User: The target is the C2 domain of mouse double C2-like domain-containing protein gamma.

Target sequence: ERGRILLSLCYSSERGGLLVGVLRCVHLAPMDANGYSDPFVRLFLHPSSGKKSKYKTSVRRKTLNPEFNEEFFYAGHREELAQKALLVSVWDYDLGTADDFIGGVQLSGRASGERLRHWRECLGHCDHRLELWH

Starting nanobody, numbered sequentially along the chain: QLQLVESGGGLVQAGGSLRLSCTASGFGAWLGWFRQGPGKEREFVASIRKSSGRTYYADSVKGRFTISRDNAKNTLYLQMNSLKSEDTAVYYCATLLKDTDFFQFDPLYDYWGKGTRVTVSS

Computed backbone of the complex, before any changes:
């Protein structure tokens, strides 16, 4: 019923940081009466540490099943990053007015279920890429 | 130091309504309601942006719940209609000082009330 997002996480020992892939969404809720959305995803690795902590994807037009396939990088030691939360927010771009909120997911050590497992597995091992739907 | 106090919780039959209130010494850029059901994580319910008055809702409550505020009384409200057993939870009022687009995530909220319990019986 609800939209889902496919995320990829991998701690890269070579680059010294967390690779976050925003791959795609499916079944997003339409935000207006015409039955379409122009989705994009905002990321925030909270709390910030003076390094780039926020990213956003490009906007995908007229789709409830966007394919982004964009990857972002958060530098830092694995143990430090594991104490943070990855905040993932899906939005509908609206030219000339405020963007609409569609949904979100938090990946962190304080989460439960698949969200905790995804975070813990990827920050508990170097170079272990895991893609999960949320 | 901001203090937030919720009230208006109680026992209600499914299909019924309740109005929650949150009185505060002040509010930051975002005023929000969160809830935590038995054995569940705390989850976003609704928020209102202080500057614009724009409101946002979790999908599970859209069309049934309405967030509003009374600036003169420093009071935030949550009108809950068509209540379901799934709405049983402790409801928390919270405020986020910074004006951010990540308002749905409870780790960002700076001040919290102690909560008011809502029980929806079948």
């Amino acid at each position: 019923e609800r939209g889902r997002i496919l995320l990829s996480l991998c701690y890269s020992s070579e680059r010294g940081g967390l690779l976050v892939g925003v791959l795609r969404c499916v079944h997003l809720a339409p935000m207006d009466a015409n039955g379409y959305s122009d989705p994009f995803v905002r990321l925030f690795l909270h709390p910030s540490s003076g390094k780039k902590s926020k990213y956003k994807t490009s906007v995908r037009r007229k789709t409830l099943n966007p394919e982004f396939n964009e990857e972002f990088f958060y530098a830092g030691h694995r143990e430090e990053l594991a104490q943070k939360a990855l905040l993932v927010s899906v939005w509908d771009y609206d030219l000339g007015t405020a963007d609409d909120f569609i949904g979100g997911v938090q990946l962190s050590g304080r989460a439960s279920g698949e969200r905790l497992r995804h975070w813990r597995e990827c920050l508990g091992h170097c170079d272990h890429r895991l893609e999960l739907w949320h | 130091q901001l203090q937030l106090v919720e009230s208006g919780g109680g026992l209600v039959q499914a299909g019924g309504s309740l109005r929650l209130s949150c009185t505060a010494s002040g509010f930051g850029a975002w005023l929000g309601w969160f809830r935590q059901g038995p054995g569940k994580e705390r989850e976003f319910v609704a928020s209102i942006r202080k500057s614009s008055g724009r409101t946002y809702y979790a999908d599970s409550v859209k069309g049934r719940f309405t967030i509003s505020r009374d600036n003169a009384k420093n009071t935030l409200y949550l009108q809950m209609n068509s209540l379901k057993s799934e709405d049983t939870a402790v409801y928390y009022c919270a405020t986020l000082l910074k004006d951010t687009d990540f308002f749905q995530f409870d780790p960002l909220y700076d001040y919290w009330g102690k909560g008011t319990r809502v029980t929806v019986s079948s």

Model: All structures and binding outcomes here are computer predictions, not measurements.

User: The first round is F105S. Does this variant retain, exceed or fall short of the starting design's predicted binding?

Model: It falls far short. Binder Phe105 lies against the target's strand residues Leu87, Val88, Gly104, Val105 and Gln106. With serine, no reliable complex is predicted, probably because a small polar group cannot cover this largely nonpolar patch. The starting design remains the current lead.

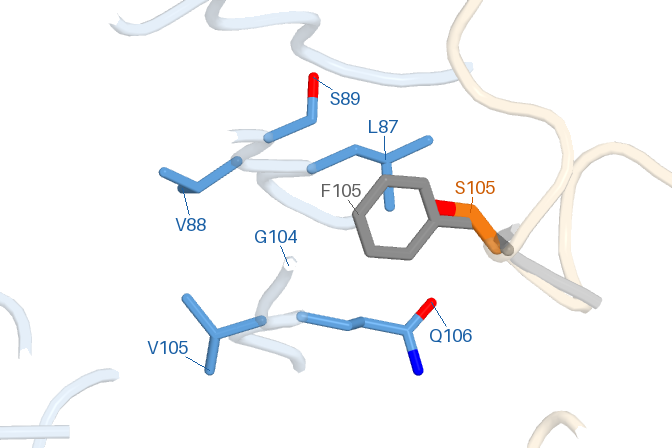
F105S near target Leu87, Val88 and Val105, with the old side chain gray, the new one orange and target residues blue. The close-ups each come from a single predicted structure, whose polar contacts are dashed; some don't hold up in repeat predictions, and the text doesn't count them.

User: Is predicted binding diminished in the F102W variant?

Model: No, it is about the same. Binder Phe102 touches target Arg42, Leu43, Phe44, Lys54, Leu87 and Ser89, and tryptophan keeps all but Lys54 and Ser89. Elsewhere, binder Arg54 loses its packing and backbone hydrogen bond with target Ala98, and binder Leu108 leaves target Leu87. The larger ring seems to fit without adding anything, so Phe102 stays.

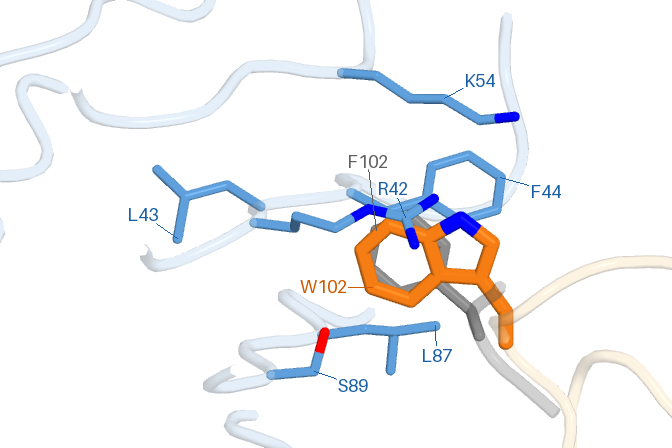
F102W beside target Arg42, Leu43, Phe44 and Leu87.

User: Would L108F be expected to bind better or worse than the current lead?

Model: Far worse, by prediction. Binder Leu108 nestles against target Phe44, His46 and Leu87, whereas the phenylalanine variant cannot be placed with confidence. Both side chains are hydrophobic, so the ring's size or shape is the likely problem. Leucine is kept.

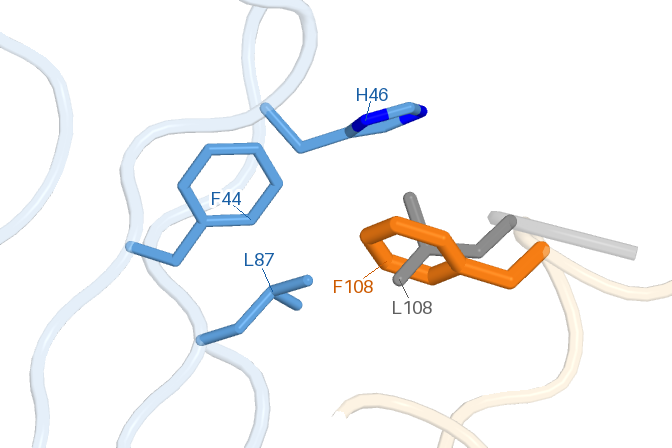
L108F with target Phe44, His46 and Leu87.

User: Does F105W match, exceed or fall short of the current lead?

Model: Its predicted binding falls far short, and it is dropped. Phenylalanine's fit against target Leu87, Val88 and Val105 gives way to an uncertain binding mode. Being aromatic is apparently not enough, and the indole may be too bulky here.

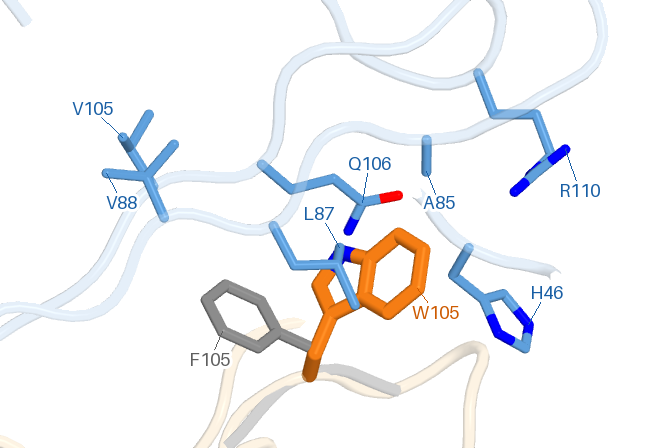
F105W overlaid on the earlier pose, near target Leu87, Val105 and Gln106.

User: Does D101L diminish binding?

Model: Yes, predicted binding drops sharply. Binder Asp101 rests against target Arg42 and forms a salt bridge with it, while the leucine variant has no dependable placement. A greasy side chain may be poorly suited to this charged neighborhood. Aspartate stays.

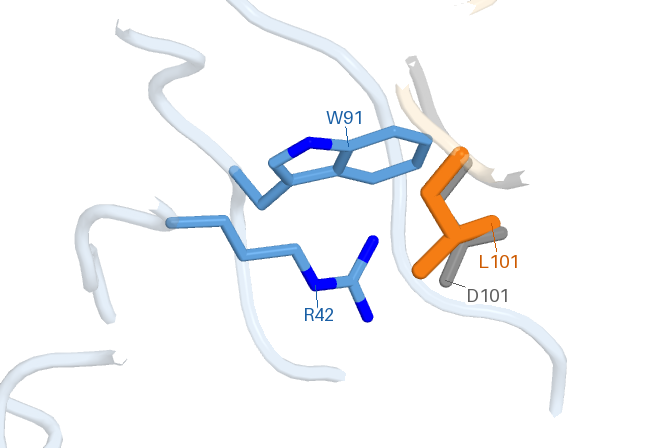
D101L overlaid on the earlier pose, with target Arg42 and Trp91.

User: Would D101S and F102L together bind better or worse?

Model: Far worse in the prediction, so neither is kept. The original residues supply the salt bridge to target Arg42 and broad ring contact around target Phe44 and Leu87. The double variant yields no trustworthy complex, and the loss cannot be assigned to either substitution alone.

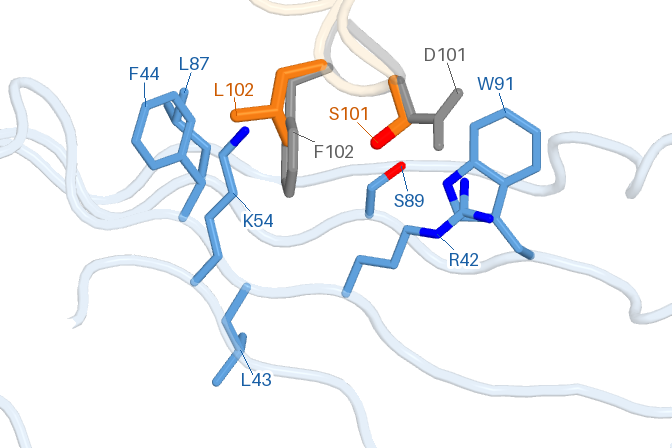
D101S and F102L overlaid on the earlier pose, near target Arg42, Phe44 and Leu87.

User: How does F103L measure up to the current lead?

Model: It falls well short in computed binding and is set aside. Binder Phe103 meets the rings of target Trp91 and Phe101, and with leucine the nanobody's position becomes uncertain. This aromatic patch seems to favor a flat ring over a branched aliphatic group.

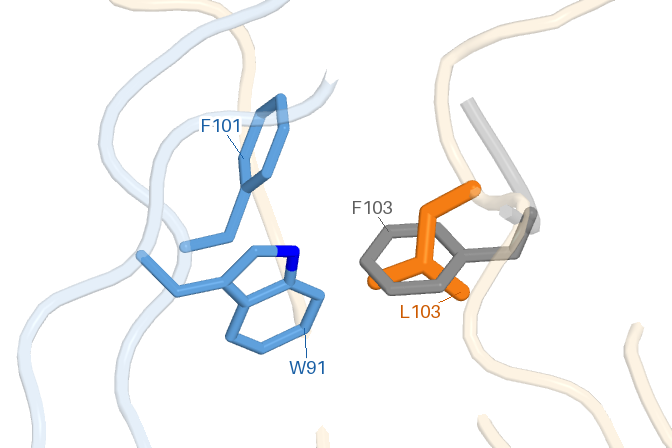
F103L overlaid on the earlier pose, with target Trp91 and Phe101.

User: Is binding weakened by F105V?

Model: Yes, it is predicted to be much weaker. No convincing complex replaces the one in which binder Phe105 spans target Leu87 and Val105. Valine is hydrophobic but probably too short to reach across that surface. The current lead stands.

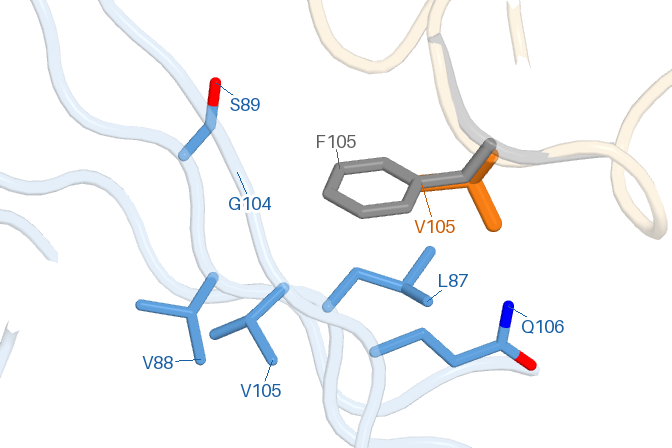
F105V overlaid on the earlier pose, near target Leu87, Gly104 and Val105.

User: Would F105I do better or worse than the current lead?

Model: Far worse in modelled binding, so it is also discarded. Isoleucine has a carbon more than valine, yet it too gives no reliable arrangement on the target. Its branched shape presumably cannot copy the ring's fit over target Val88 and Gly104.

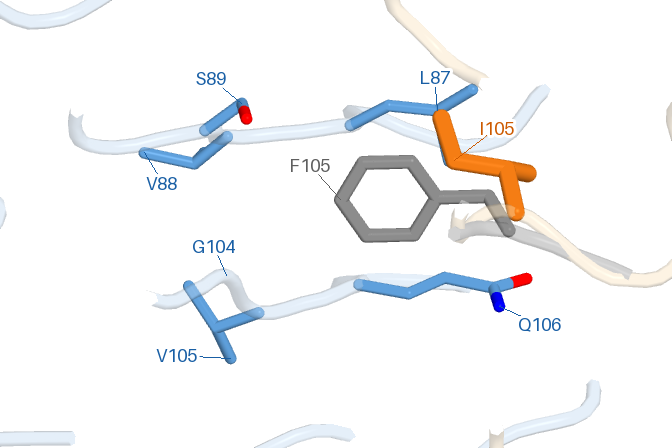
F105I overlaid on the earlier pose, near target Val88, Gly104 and Gln106.

User: Does F105M retain, exceed or fall short of the current lead's binding?

Model: It is predicted to fall far short. Methionine is long and flexible, but no credible fit to the patch around target Leu87 emerges. With serine, tryptophan, valine and isoleucine also faring badly, the site appears to need both the size and the flatness of phenylalanine, which stays.

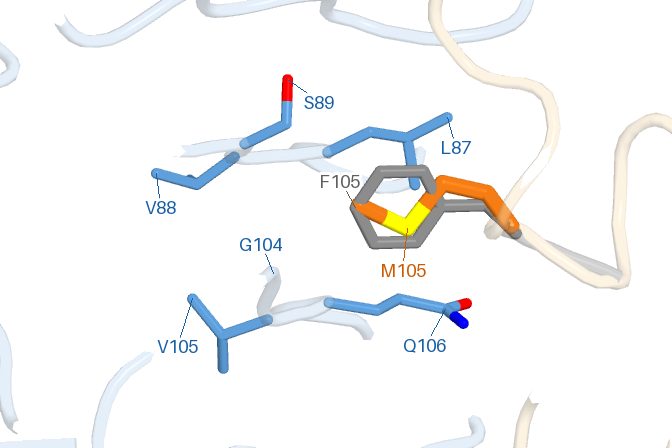
F105M beside target Leu87, Val88 and Val105.

User: Is binding diminished in the P107R variant?

Model: No, predicted binding is enhanced, and this becomes the current lead. Binder Pro107 touches only target Gln106. Arginine hydrogen-bonds to that residue and reaches target Ala85 and Leu87, although binder Phe105 loses contact with target Gly104. The longer reach and the hydrogen bond plausibly outweigh that loss.

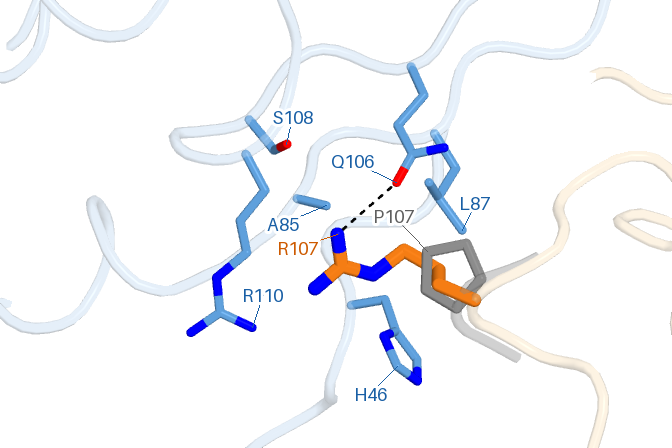
P107R with target Ala85, Leu87 and Gln106.

User: With Arg107 in place, would Y56T bind better or worse?

Model: Far worse, according to the prediction. Binder Tyr56 leans on target Trp91 and Phe101, the same rings that binder Phe103 meets. Threonine leaves the complex poorly defined, probably because it is too small to provide that aromatic contact. Tyrosine is retained.

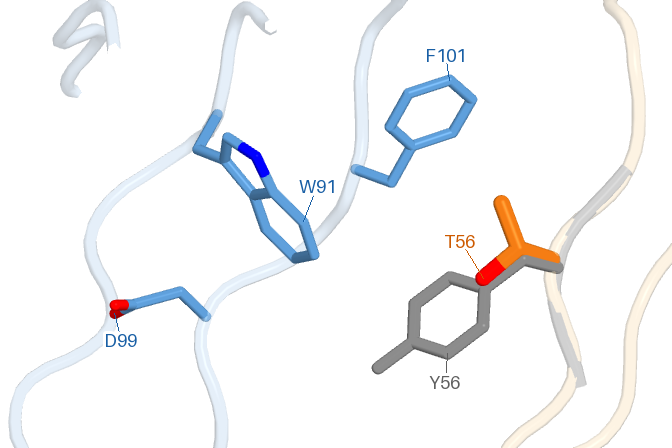
Y56T overlaid on the earlier pose, near target Trp91 and Phe101.

User: Does Q104A equal, surpass or trail the current lead?

Model: It surpasses it in predicted binding and is carried forward. Binder Gln104 hydrogen-bonds to target Ser89 and touches target Phe101. Alanine gives up the hydrogen bond but keeps the ring contact, and binder Phe105 regains target Gly104. A smaller residue may let its neighbor settle more closely, and the hydrogen bond may not have repaid the cost of removing water from glutamine.

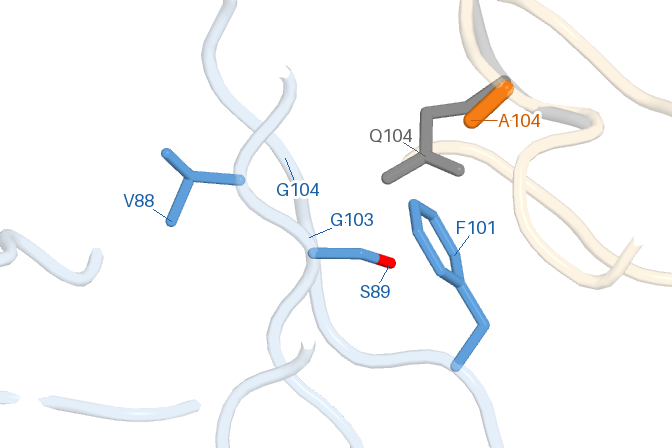
Q104A near target Ser89, Phe101 and Gly104.

User: Do D101E and R107I together diminish binding?

Model: No, computed binding improves, and both join the current lead. At binder position 101, glutamate still touches target Arg42, but the salt bridge moves from that residue to target Lys54. At binder position 107, isoleucine keeps contact with target Leu87 and Gln106, trades Ala85 for His46 and gives up the hydrogen bond. It also removes a positive charge that sat close to target Arg110. Either substitution could explain the gain, and this round does not separate them.

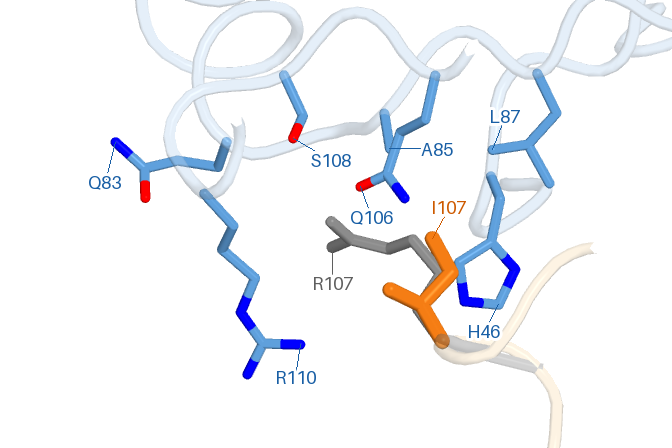
R107I with target His46, Leu87, Gln106 and Arg110.

User: Would E101R bind better or worse than the current lead?

Model: Neither; predicted binding is about the same, so Glu101 stays. Arginine loses the salt bridge to target Lys54 and lies against target Trp91 and Arg42, despite sharing the latter's charge. The contacts do not readily explain this tolerance, but it suggests that the salt bridge is dispensable in this design.

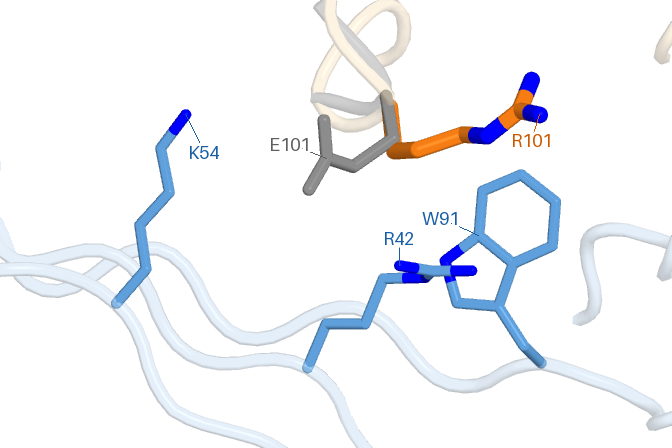
E101R beside target Arg42, Lys54 and Trp91.

User: Which design comes out best overall?

Model: The one carrying D101E, Q104A and P107I relative to the start. It is predicted to bind far better than the starting nanobody, and its interface is modelled with confidence.

Final sequence: QLQLVESGGGLVQAGGSLRLSCTASGFGAWLGWFRQGPGKEREFVASIRKSSGRTYYADSVKGRFTISRDNAKNTLYLQMNSLKSEDTAVYYCATLLKDTEFFAFDILYDYWGKGTRVTVSS

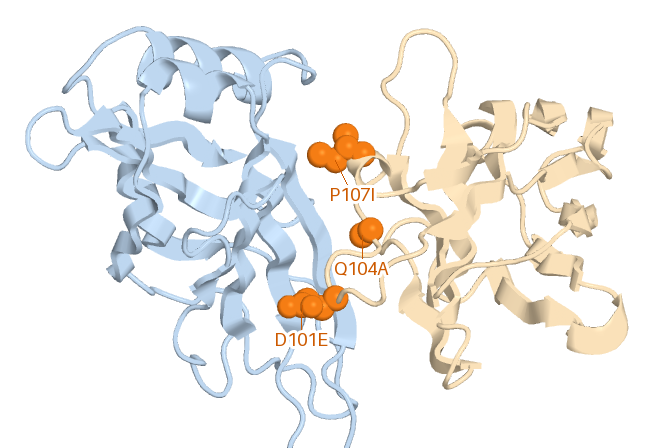
The final complex, with the target pale blue, the binder pale orange and the side chains changed by D101E, Q104A and P107I as orange spheres.

User: What does this target want from a binder?

Model: The predictions favor closely fitted aromatic and aliphatic side chains across the target's strands. Binder position 105 wants phenylalanine against target Leu87, Val88 and Gly104 through Gln106. Binder Tyr56 and Phe103 supply rings for target Trp91 and Phe101, while binder position 102 accepts phenylalanine or tryptophan near target Phe44. Leucine suits binder position 108, against target Phe44, His46 and Leu87.

Around that core, alanine is favored over glutamine at binder position 104. Position 107 does well with a side chain that reaches target Leu87, either arginine or isoleucine, though isoleucine's gain is seen only together with Glu101. Binder position 101 accommodates aspartate, glutamate or arginine in the designs where they appear, so polarity may matter more than the sign of the charge.

The predictions argue against replacing binder Phe105, trading the rings at 56 or 103 for smaller groups, enlarging Leu108 to phenylalanine, or putting leucine at 101.